Biochemist: The target is aminopyrimidine aminohydrolase from Bacilli.

Target sequence: MKFSQRLVTELKPIWEANHHHPFVQELADGTLDIEKFKFYMVQDYVYLIDYAKLFALGAIKATDLAVEGKFAELLSETLNTEMGLHRAYAKEFGIEEAELENANPTPVTLSYTNYMLSVGQSGGLDKVLVALLPCMWSYNQIGHLLKDTPGAKHPLYSNWVAMYSDDEYTSLTNWTIDLLDEITAGKSEAELKELTEIFKNTTRYEYLFWDMAYNHQDWPKIK

Starting binder: SDDDRADDDELFSLLLRATAEAAMGGDPSELLDRAFRLLRRQIEANPGSPVLANAIRKFGRLFPDPEVRRRFREAARELEEARRRRQ

The two are predicted to dock like this:
């Protein structure tokens, strides 16, 4: 069994909980409250600033030029296409560019991005991949699950669905999964367990991110 | 440059609004005309930009109208030709 298949099998309850989260279901139904989507888009933009750095770390840690080139492609896709769509949404919502770029991360956003960067800096390419894949892989699956739903025809949410079900995004996701399977082949059980814990934690952060956006969770007010 | 990013962001905004208009059963023609004029300008100014290729590919598939799809295919050909001239 490939390591990627082992990961989603072992983590099935939380993996599927992401797909069934009320945010994702209401996005699919086209009924999601626009204020929840706005909050999500701002926090996701802040998240993507740091998430993109994981692809830069992947390029640094790549073992050959073909892998390095793919990480450069992933970095460019994130910075220029994915974040470009976020800026377009912000403009449509009347959110000023300065407001978007200077938005403060929530506790969930800050914790998630710091965790990924800490893991990605501290280890090899394997740790970079298990840190970033729960986001990339789950979003691609959600995009495909939603492509035949009311959300895919919604005036605003259709562009989100199209982004994450896109053929190029899917191809890059599949390449990333295949790379993980390649570089984890032959690793010891102890090594695989360590990687599994990292993947589990970022999968948990994916769920918390949906929950944060759905419930508008932010820093507590302190006098 | 700041002008290049501003033009790219406007292109995404026009295309986002055009897809929303079409999805609501409206007429996206004016928004698309503005988007294609800007896209053509950007193809001439900066054909190496990955933003242009991505915008054409991602947004083009969201419009069922064959004439709109043809305009996106034509823009894709113009972008490729401009890139070859730069080489």
């Amino acid at each position: 069994m490939k390591f990627s298949q082992r990961l989603v099998t072992e983590l099935k309850p939380i993996w599927e909980a992401n797909h069934h989260h009320p945010f994702v279901q209401e996005l699919a139904d086209g009924t999601l409250d626009i204020e929840k989507f706005k909050f999500y888009m701002v926090q996701d933009y802040v998240y993507l600033i740091d998430y993109a750095k994981l692809f830069a770390l992947g390029a640094i840690k790549a073992t050959d030029l073909a892998v390095e080139g793919k990480f450069a492609e992933l970095l460019s896709e994130t910075l220029n296409t994915e974040m470009g769509l976020h800026r377009a949404y912000a403009k449509e919502f009347g959110i000023e560019e300065a407001e978007l770029e200077n938005a403060n991360p929530t506790p969930v956003t800050l914790s998630y991005t710091n965790y990924m960067l800490s893991v990605g800096q501290s280890g090899g390419l394997d740790k970079v991949l298990v840190a970033l894949l729960p986001c990339m892989w789950s979003y691609n699956q959600i995009g495909h699950l939603l492509k035949d739903t009311p959300g895919a025809k919604h005036p605003l949410y259709s562009n989100w669905v199209a982004m994450y079900s896109d053929d190029e995004y899917t191809s890059l996701t599949n390449w990333t999964i295949d790379l993980l399977d390649e570089i984890t082949a032959g690793k010891s059980e102890a090594e695989l367990k360590e990687l599994t814990e990292i993947f589990k934690n970022t999968t948990r952060y994916e769920y918390l991110f949906w929950d944060m956006a759905y419930n508008h969770q932010d820093w507590p007010k302190i006098k | 440059s700041d002008d290049d990013r501003a033009d790219d962001d406007e292109l995404f905004s026009l295309l986002l609004r055009a897809t929303a208009e079409a999805a609501m059963g409206g007429d996206p023609s004016e928004l698309l005309d503005r988007a294609f004029r800007l896209l053509r300008r950007q193809i001439e100014a900066n054909p190496g930009s990955p933003v242009l290729a991505n915008a054409i590919r991602k947004f083009g598939r969201l419009f069922p109208d064959p004439e709109v799809r043809r305009r996106f295919r034509e823009a894709a050909r113009e972008l490729e030709e401009a890139r070859r001239r730069r080489q």

Structural biologist: All structures and effects here come from a prediction model, and real binding may differ.

Biochemist: The first mutant changes the binder's R to W at position 5 and F to H at position 59. What happens?

Structural biologist: R5, in helix 1, lies against target R87 and forms salt bridges with target E97 and E101. F59, in helix 3, grazes target L85 and N159. The predicted effect is strongly negative. No reliable bound arrangement emerges, so contacts cannot tell us which substitution is responsible. The start remains the incumbent.

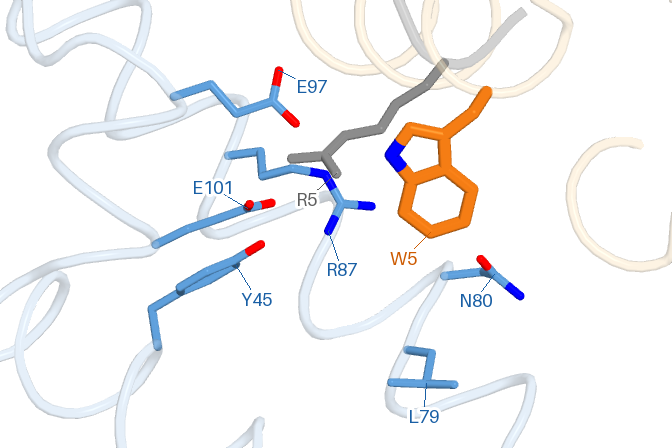
R to W at position 5 near target R87, E97 and E101, with the old side chain gray, the new orange and target residues blue. Here and below, any dashes link polar atoms that lie close in one sampled model; a bond that most other predictions lack is treated as absent in the text.

Biochemist: What about L to R at position 62?

Structural biologist: This loop leucine rests on target A162. Predicted affinity increases greatly, making this the incumbent. Arginine keeps that contact and adds a salt bridge to target D166, which binder R57 relinquishes. Binder F12 and L16 also settle onto target L85. Arginine probably suits a spot where a small nonpolar surface adjoins an acid.

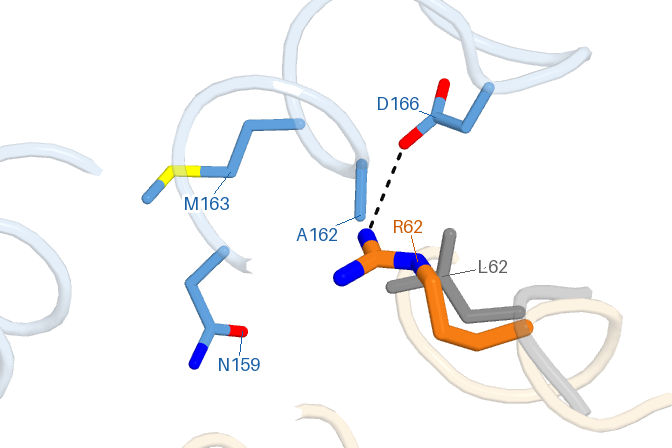
L to R at position 62 near target A162 and D166, with the old binder overlaid on the new pose.

Biochemist: And M to A at position 24, with E to S at position 30?

Structural biologist: M24, in helix 1, touches target P155; E30, in helix 2, has no lasting target contact. Predicted affinity is essentially unchanged, so the incumbent stays. Alanine gives up the proline and only brushes target K153, suggesting that methionine's packing is dispensable.

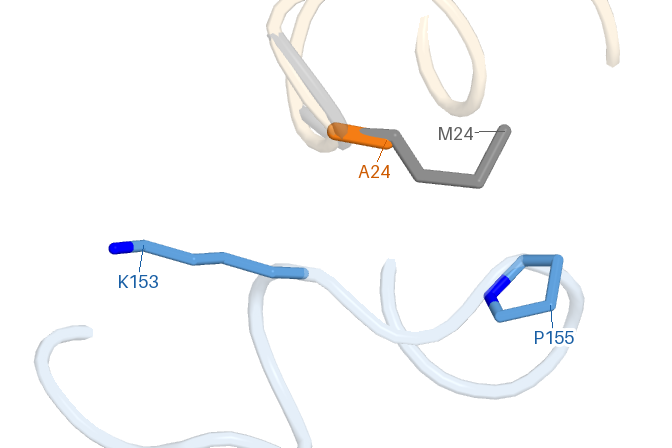
M to A at position 24, with target K153 and P155.

Biochemist: Take F to L at position 12 and K to G at position 58.

Structural biologist: F12, in helix 1, covers target T81, G84 and L85, while K58, in helix 3, also meets T81. The pair is computed to be unfavorable and is dropped. Neither replacement reaches T81, and binder R62 loses its salt bridge. Smaller side chains may leave this patch undercovered, and glycine can also destabilize a helix.

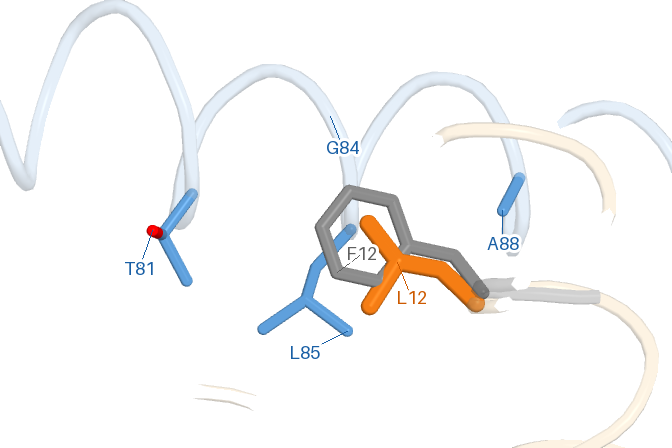
F to L at position 12, with target T81, G84 and L85.

Biochemist: How about D to N at position 8 and M to Q at position 24?

Structural biologist: D8, in helix 1, makes no persistent target contact, and M24 sits against target P155. The predicted effect is positive, and both substitutions join the incumbent. Glutamine retains the proline contact, N8 stays off the interface, and binder K58 gains a salt bridge to target E168. Removing negative charge may help against this acidic surface, though neither substitution is tested alone.

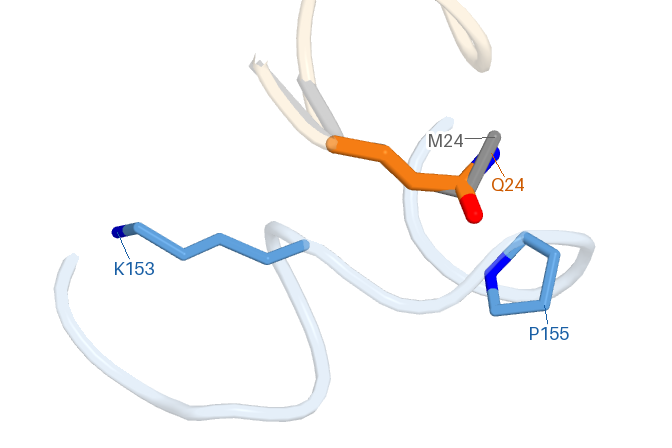
M to Q at position 24, with target K153 and P155.

Biochemist: What follows from R to D at position 5, T to L at position 19 and Q to A at position 24?

Structural biologist: Along helix 1, R5 pairs with target E97 and E101, T19 touches target N159, and Q24 meets target P155. Predicted affinity decreases sharply, so the incumbent holds. All those contacts fade or vanish. Aspartate may be repelled by the target's glutamates, but its share of the loss is uncertain.

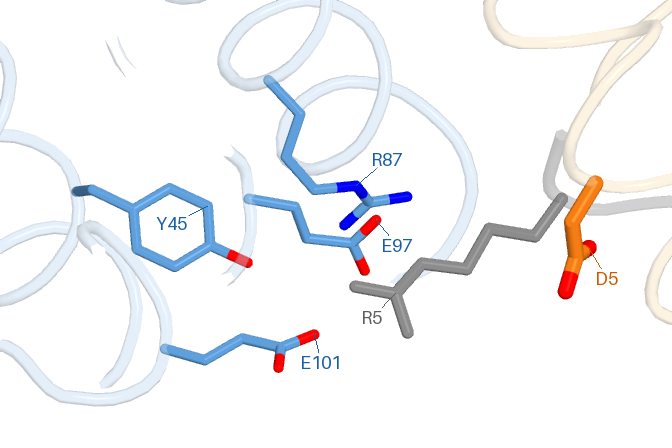
R to D at position 5, with target R87, E97 and E101.

Biochemist: Consider F to W at position 12, L to Q at position 16 and R to I at position 61.

Structural biologist: F12 covers target T81, G84 and L85. A helical turn away, L16 nestles against target L85, A88, Y89 and N159, while loop residue R61 skims target D167. This mutant is computed to be highly unfavorable and is discarded. It cannot be placed on the target with confidence. Crowding by tryptophan or burial of polar glutamine could be responsible.

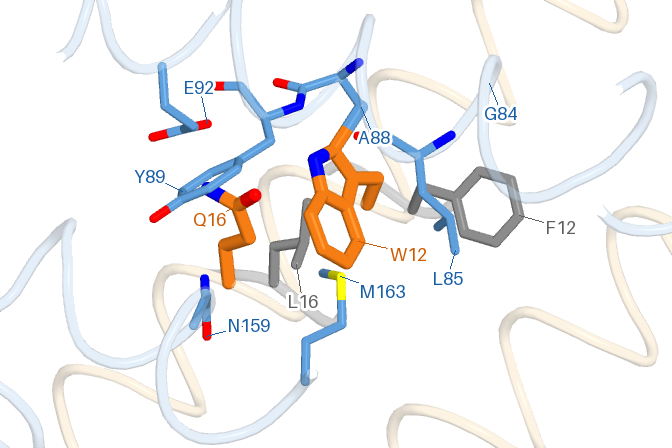
L to Q at position 16 and F to W at position 12, with target G84, L85, A88 and Y89.

Biochemist: And R to Q at position 5, with K to R at position 58?

Structural biologist: R5 bridges to target E97 and E101; K58 touches target T81 and pairs with target E82 and E168. The predicted effect is neutral, leaving the incumbent in place. Glutamine hydrogen-bonds to E97, while arginine keeps the E82 bridge and leans on E168. Both appear to be adequate stand-ins.

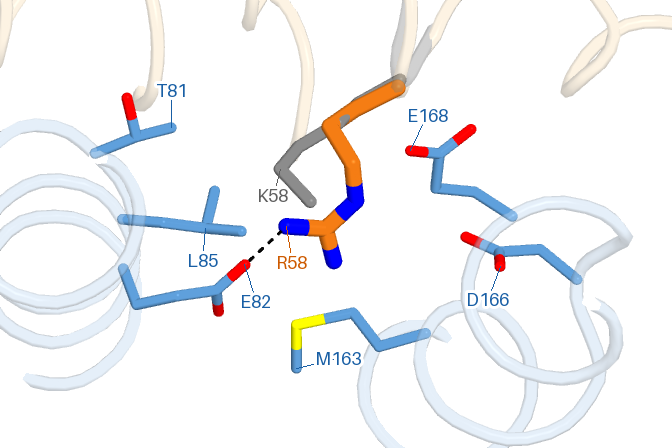
K to R at position 58, with target T81, E82 and E168.

Biochemist: What of F to L at position 12, A to R at position 20 and Q to A at position 24?

Structural biologist: F12 lies over target T81, G84 and L85, and Q24 touches target P155. Between them, A20 grazes target P155, S158 and N159. Predicted affinity decreases steeply, and nothing is kept. Arginine bridges to target E92, but binder S13 and R17 lose that residue, and binder L16 loses its backbone hydrogen bond to N159. With L12 off T81 and A24 off P155, the new bridge probably cannot repay the losses.

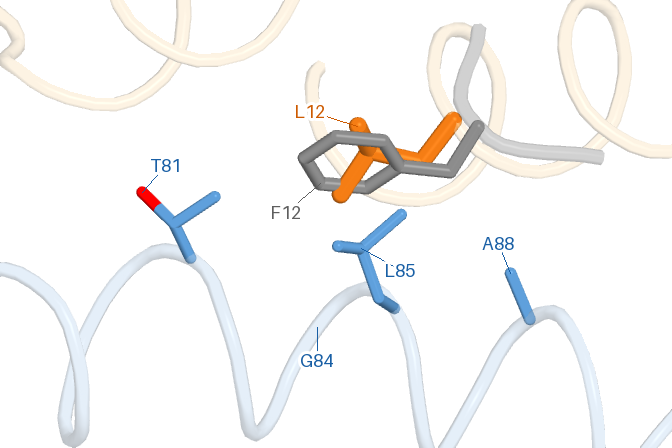
F to L at position 12, with target T81, G84, L85 and A88.

Biochemist: How does D to I at position 9 fare?

Structural biologist: D9, in helix 1, forms a salt bridge with target R87, although target E97 is close by. The predicted effect is negative, so aspartate stays. Isoleucine touches target A88, and binder R17 gains a bridge to target E92, but apparently neither replaces the charge pairing with R87.

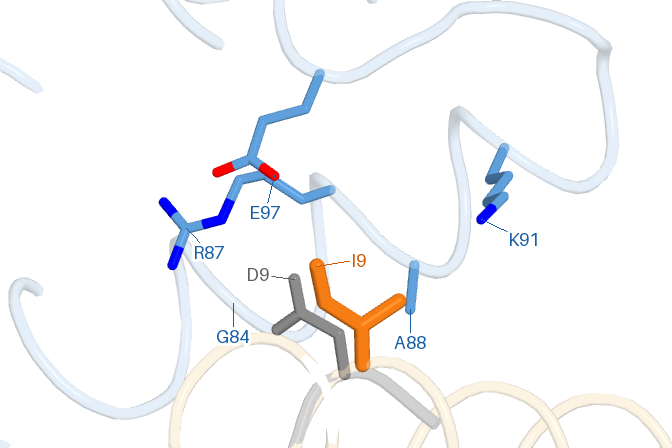
D to I at position 9, with target R87, A88 and E97.

Biochemist: Take L to F at position 16 and T to H at position 19.

Structural biologist: L16 contacts target L85, A88, Y89 and N159, and T19 also meets N159. The combination is computed to be unfavorable and is set aside. Phenylalanine additionally reaches target M163, while histidine touches target S158 and hydrogen-bonds to N159. However, binder F12 and N54 lose target T81, so the added bulk may shift the binder away from it.

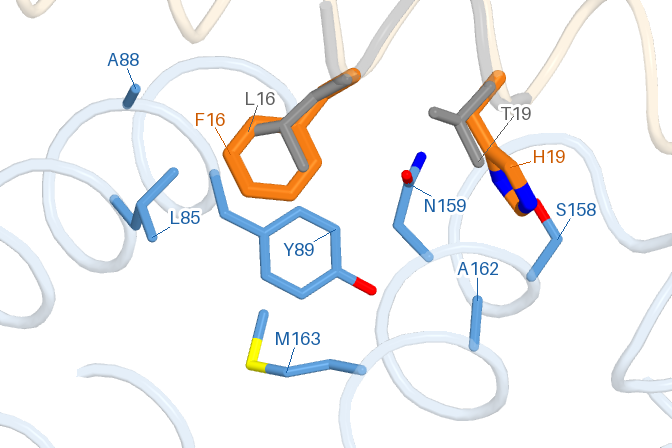
L to F at position 16 and T to H at position 19, with target L85, S158, N159 and M163.

Biochemist: What about R to D at position 5, A to R at position 23 and K to F at position 58?

Structural biologist: R5 pairs with target E97 and E101, and K58 with target E82 and E168. A23, in helix 1, just reaches target A152, K153 and S158. The predicted effect is severely negative; the incumbent stands. R23 hydrogen-bonds to target S158 and N159, but D5 disengages and F58 trades salt bridges for packing against target L85. Poorer charge matching at positions 5 and 58 is a plausible cause.

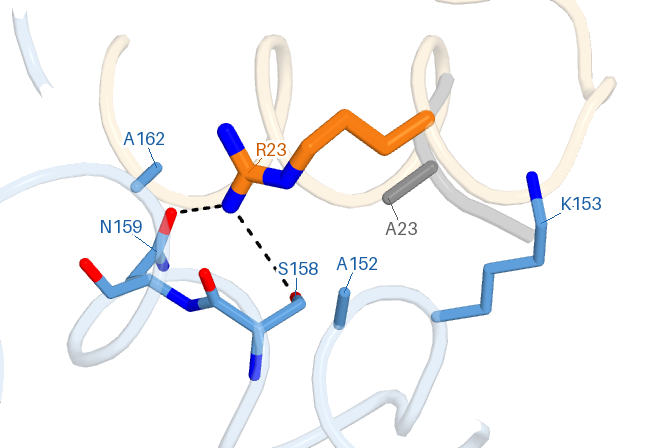
A to R at position 23, with target K153, S158 and N159.

Biochemist: And A to V at position 55?

Structural biologist: A55, in helix 3, has no stable contact with the target. Predicted affinity holds about level, and alanine is retained. Binder K58 picks up target L85, but valine itself stays out of contact, which probably explains the indifference.

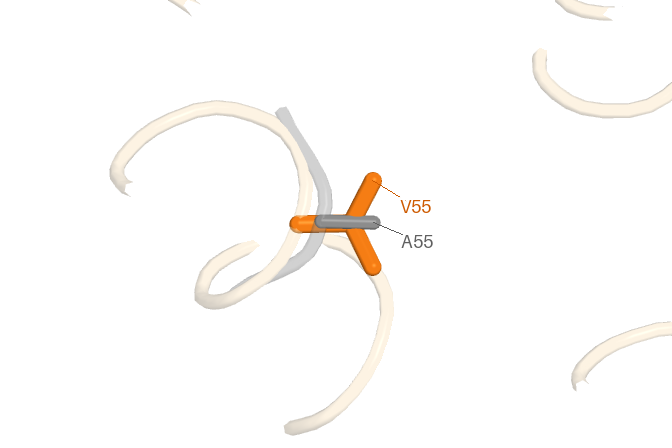
A to V at position 55, with no target residue near enough to draw.

Biochemist: What does R to N at position 5 do?

Structural biologist: R5 bridges to target E97 and E101 while lying beside positively charged target R87. The substitution is computed to be neutral, so the incumbent continues. Asparagine merely brushes R87. The bridges therefore seem dispensable, perhaps because repulsion from R87 offsets them, and their loss alone is unlikely to explain the aspartate or tryptophan mutants.

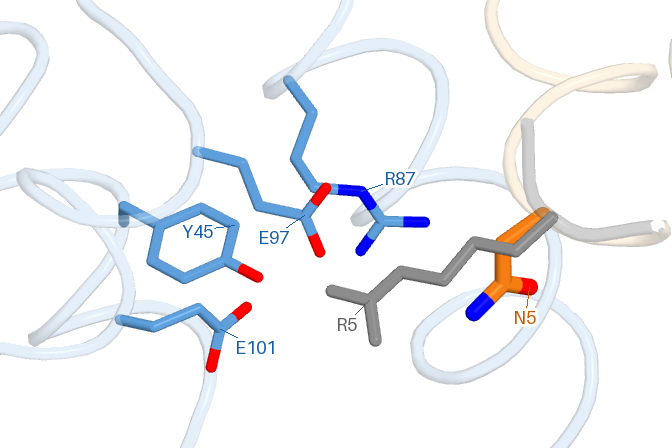
R to N at position 5, with target R87, E97 and E101.

Biochemist: Consider D to A at position 7, T to Y at position 19 and E to R at position 80.

Structural biologist: T19 touches target N159; neither D7 in helix 1 nor E80 in helix 4 steadily contacts the target. Predicted affinity increases, and this mutant becomes the incumbent. Tyrosine spreads across target S158, N159 and A162, while the other replacements remain off the interface. Broader packing may help, as may a more positive binder, but their contributions cannot be separated.

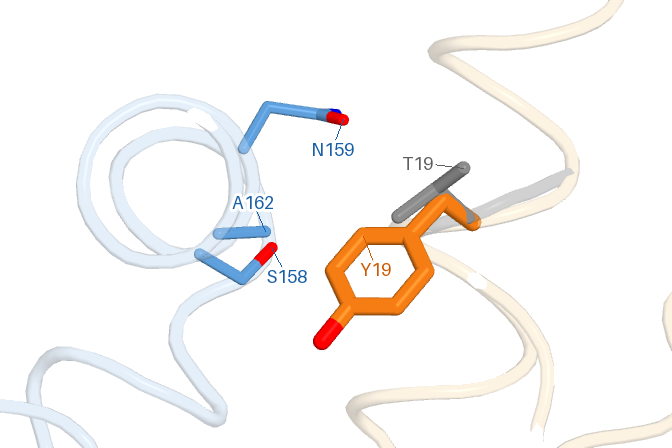
T to Y at position 19, with target S158, N159 and A162.

Biochemist: How about S to H at position 13 and A to E at position 20?

Structural biologist: S13, in helix 1, hydrogen-bonds to target E92, and A20 lightly touches target P155, S158 and N159. The predicted effect is negative, so neither is adopted. Histidine loses the hydrogen bond. Glutamate gains one to N159 but brings negative charge near E92, so both substitutions may suit that acid poorly.

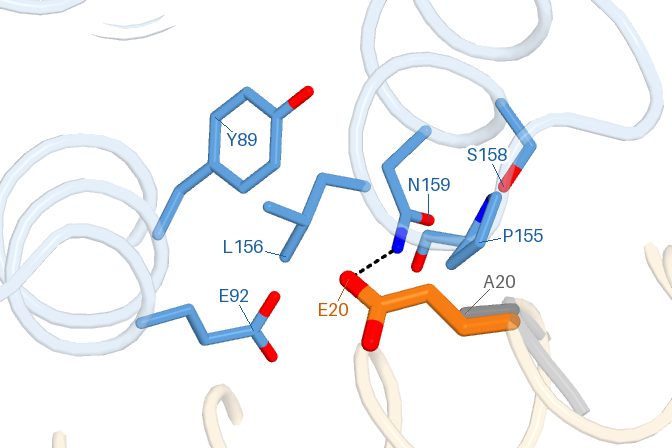
A to E at position 20, with target E92, P155 and N159.

Biochemist: Which design is best overall?

Structural biologist: The incumbent, with predicted affinity far above the start. It carries D to A at position 7, D to N at position 8, T to Y at position 19, M to Q at position 24, L to R at position 62 and E to R at position 80.

Final binder: SDDDRAANDELFSLLLRAYAEAAQGGDPSELLDRAFRLLRRQIEANPGSPVLANAIRKFGRRFPDPEVRRRFREAARELREARRRRQ

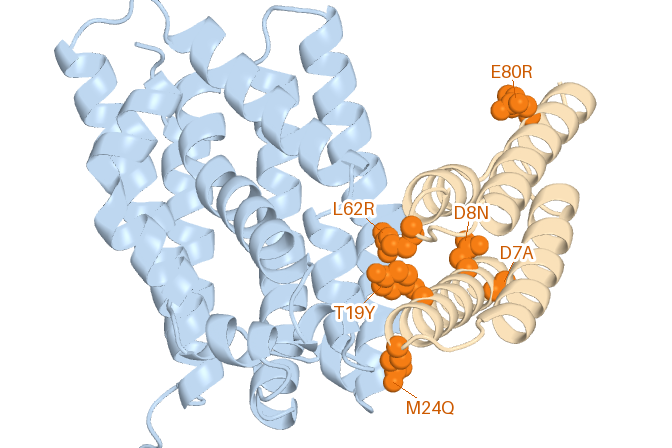
The final complex, with the target pale blue, the binder pale orange and side chains that differ from the start as orange spheres.

Biochemist: So what does this target want from a binder?

Structural biologist: The predictions favor a nonpolar center on helix 1, with binder F12 and L16 covering the target's G84, L85, A88 and Y89 patch. Around it they favor complementary polar groups: above all binder R62 against target D166, and also binder D9 against target R87. Less certainly, because substitutions come together, they favor serine at binder position 13, tyrosine at 19, alanine at 20, glutamine at 24, and lysine or arginine at 58. Position 5 accepts arginine, glutamine or asparagine.

They disfavor isoleucine at 9, and combinations that put acids at 5 or 20, replace F12 or L16, or remove the charge at 58. Extra contacts do not reliably raise predicted affinity when established ones are lost.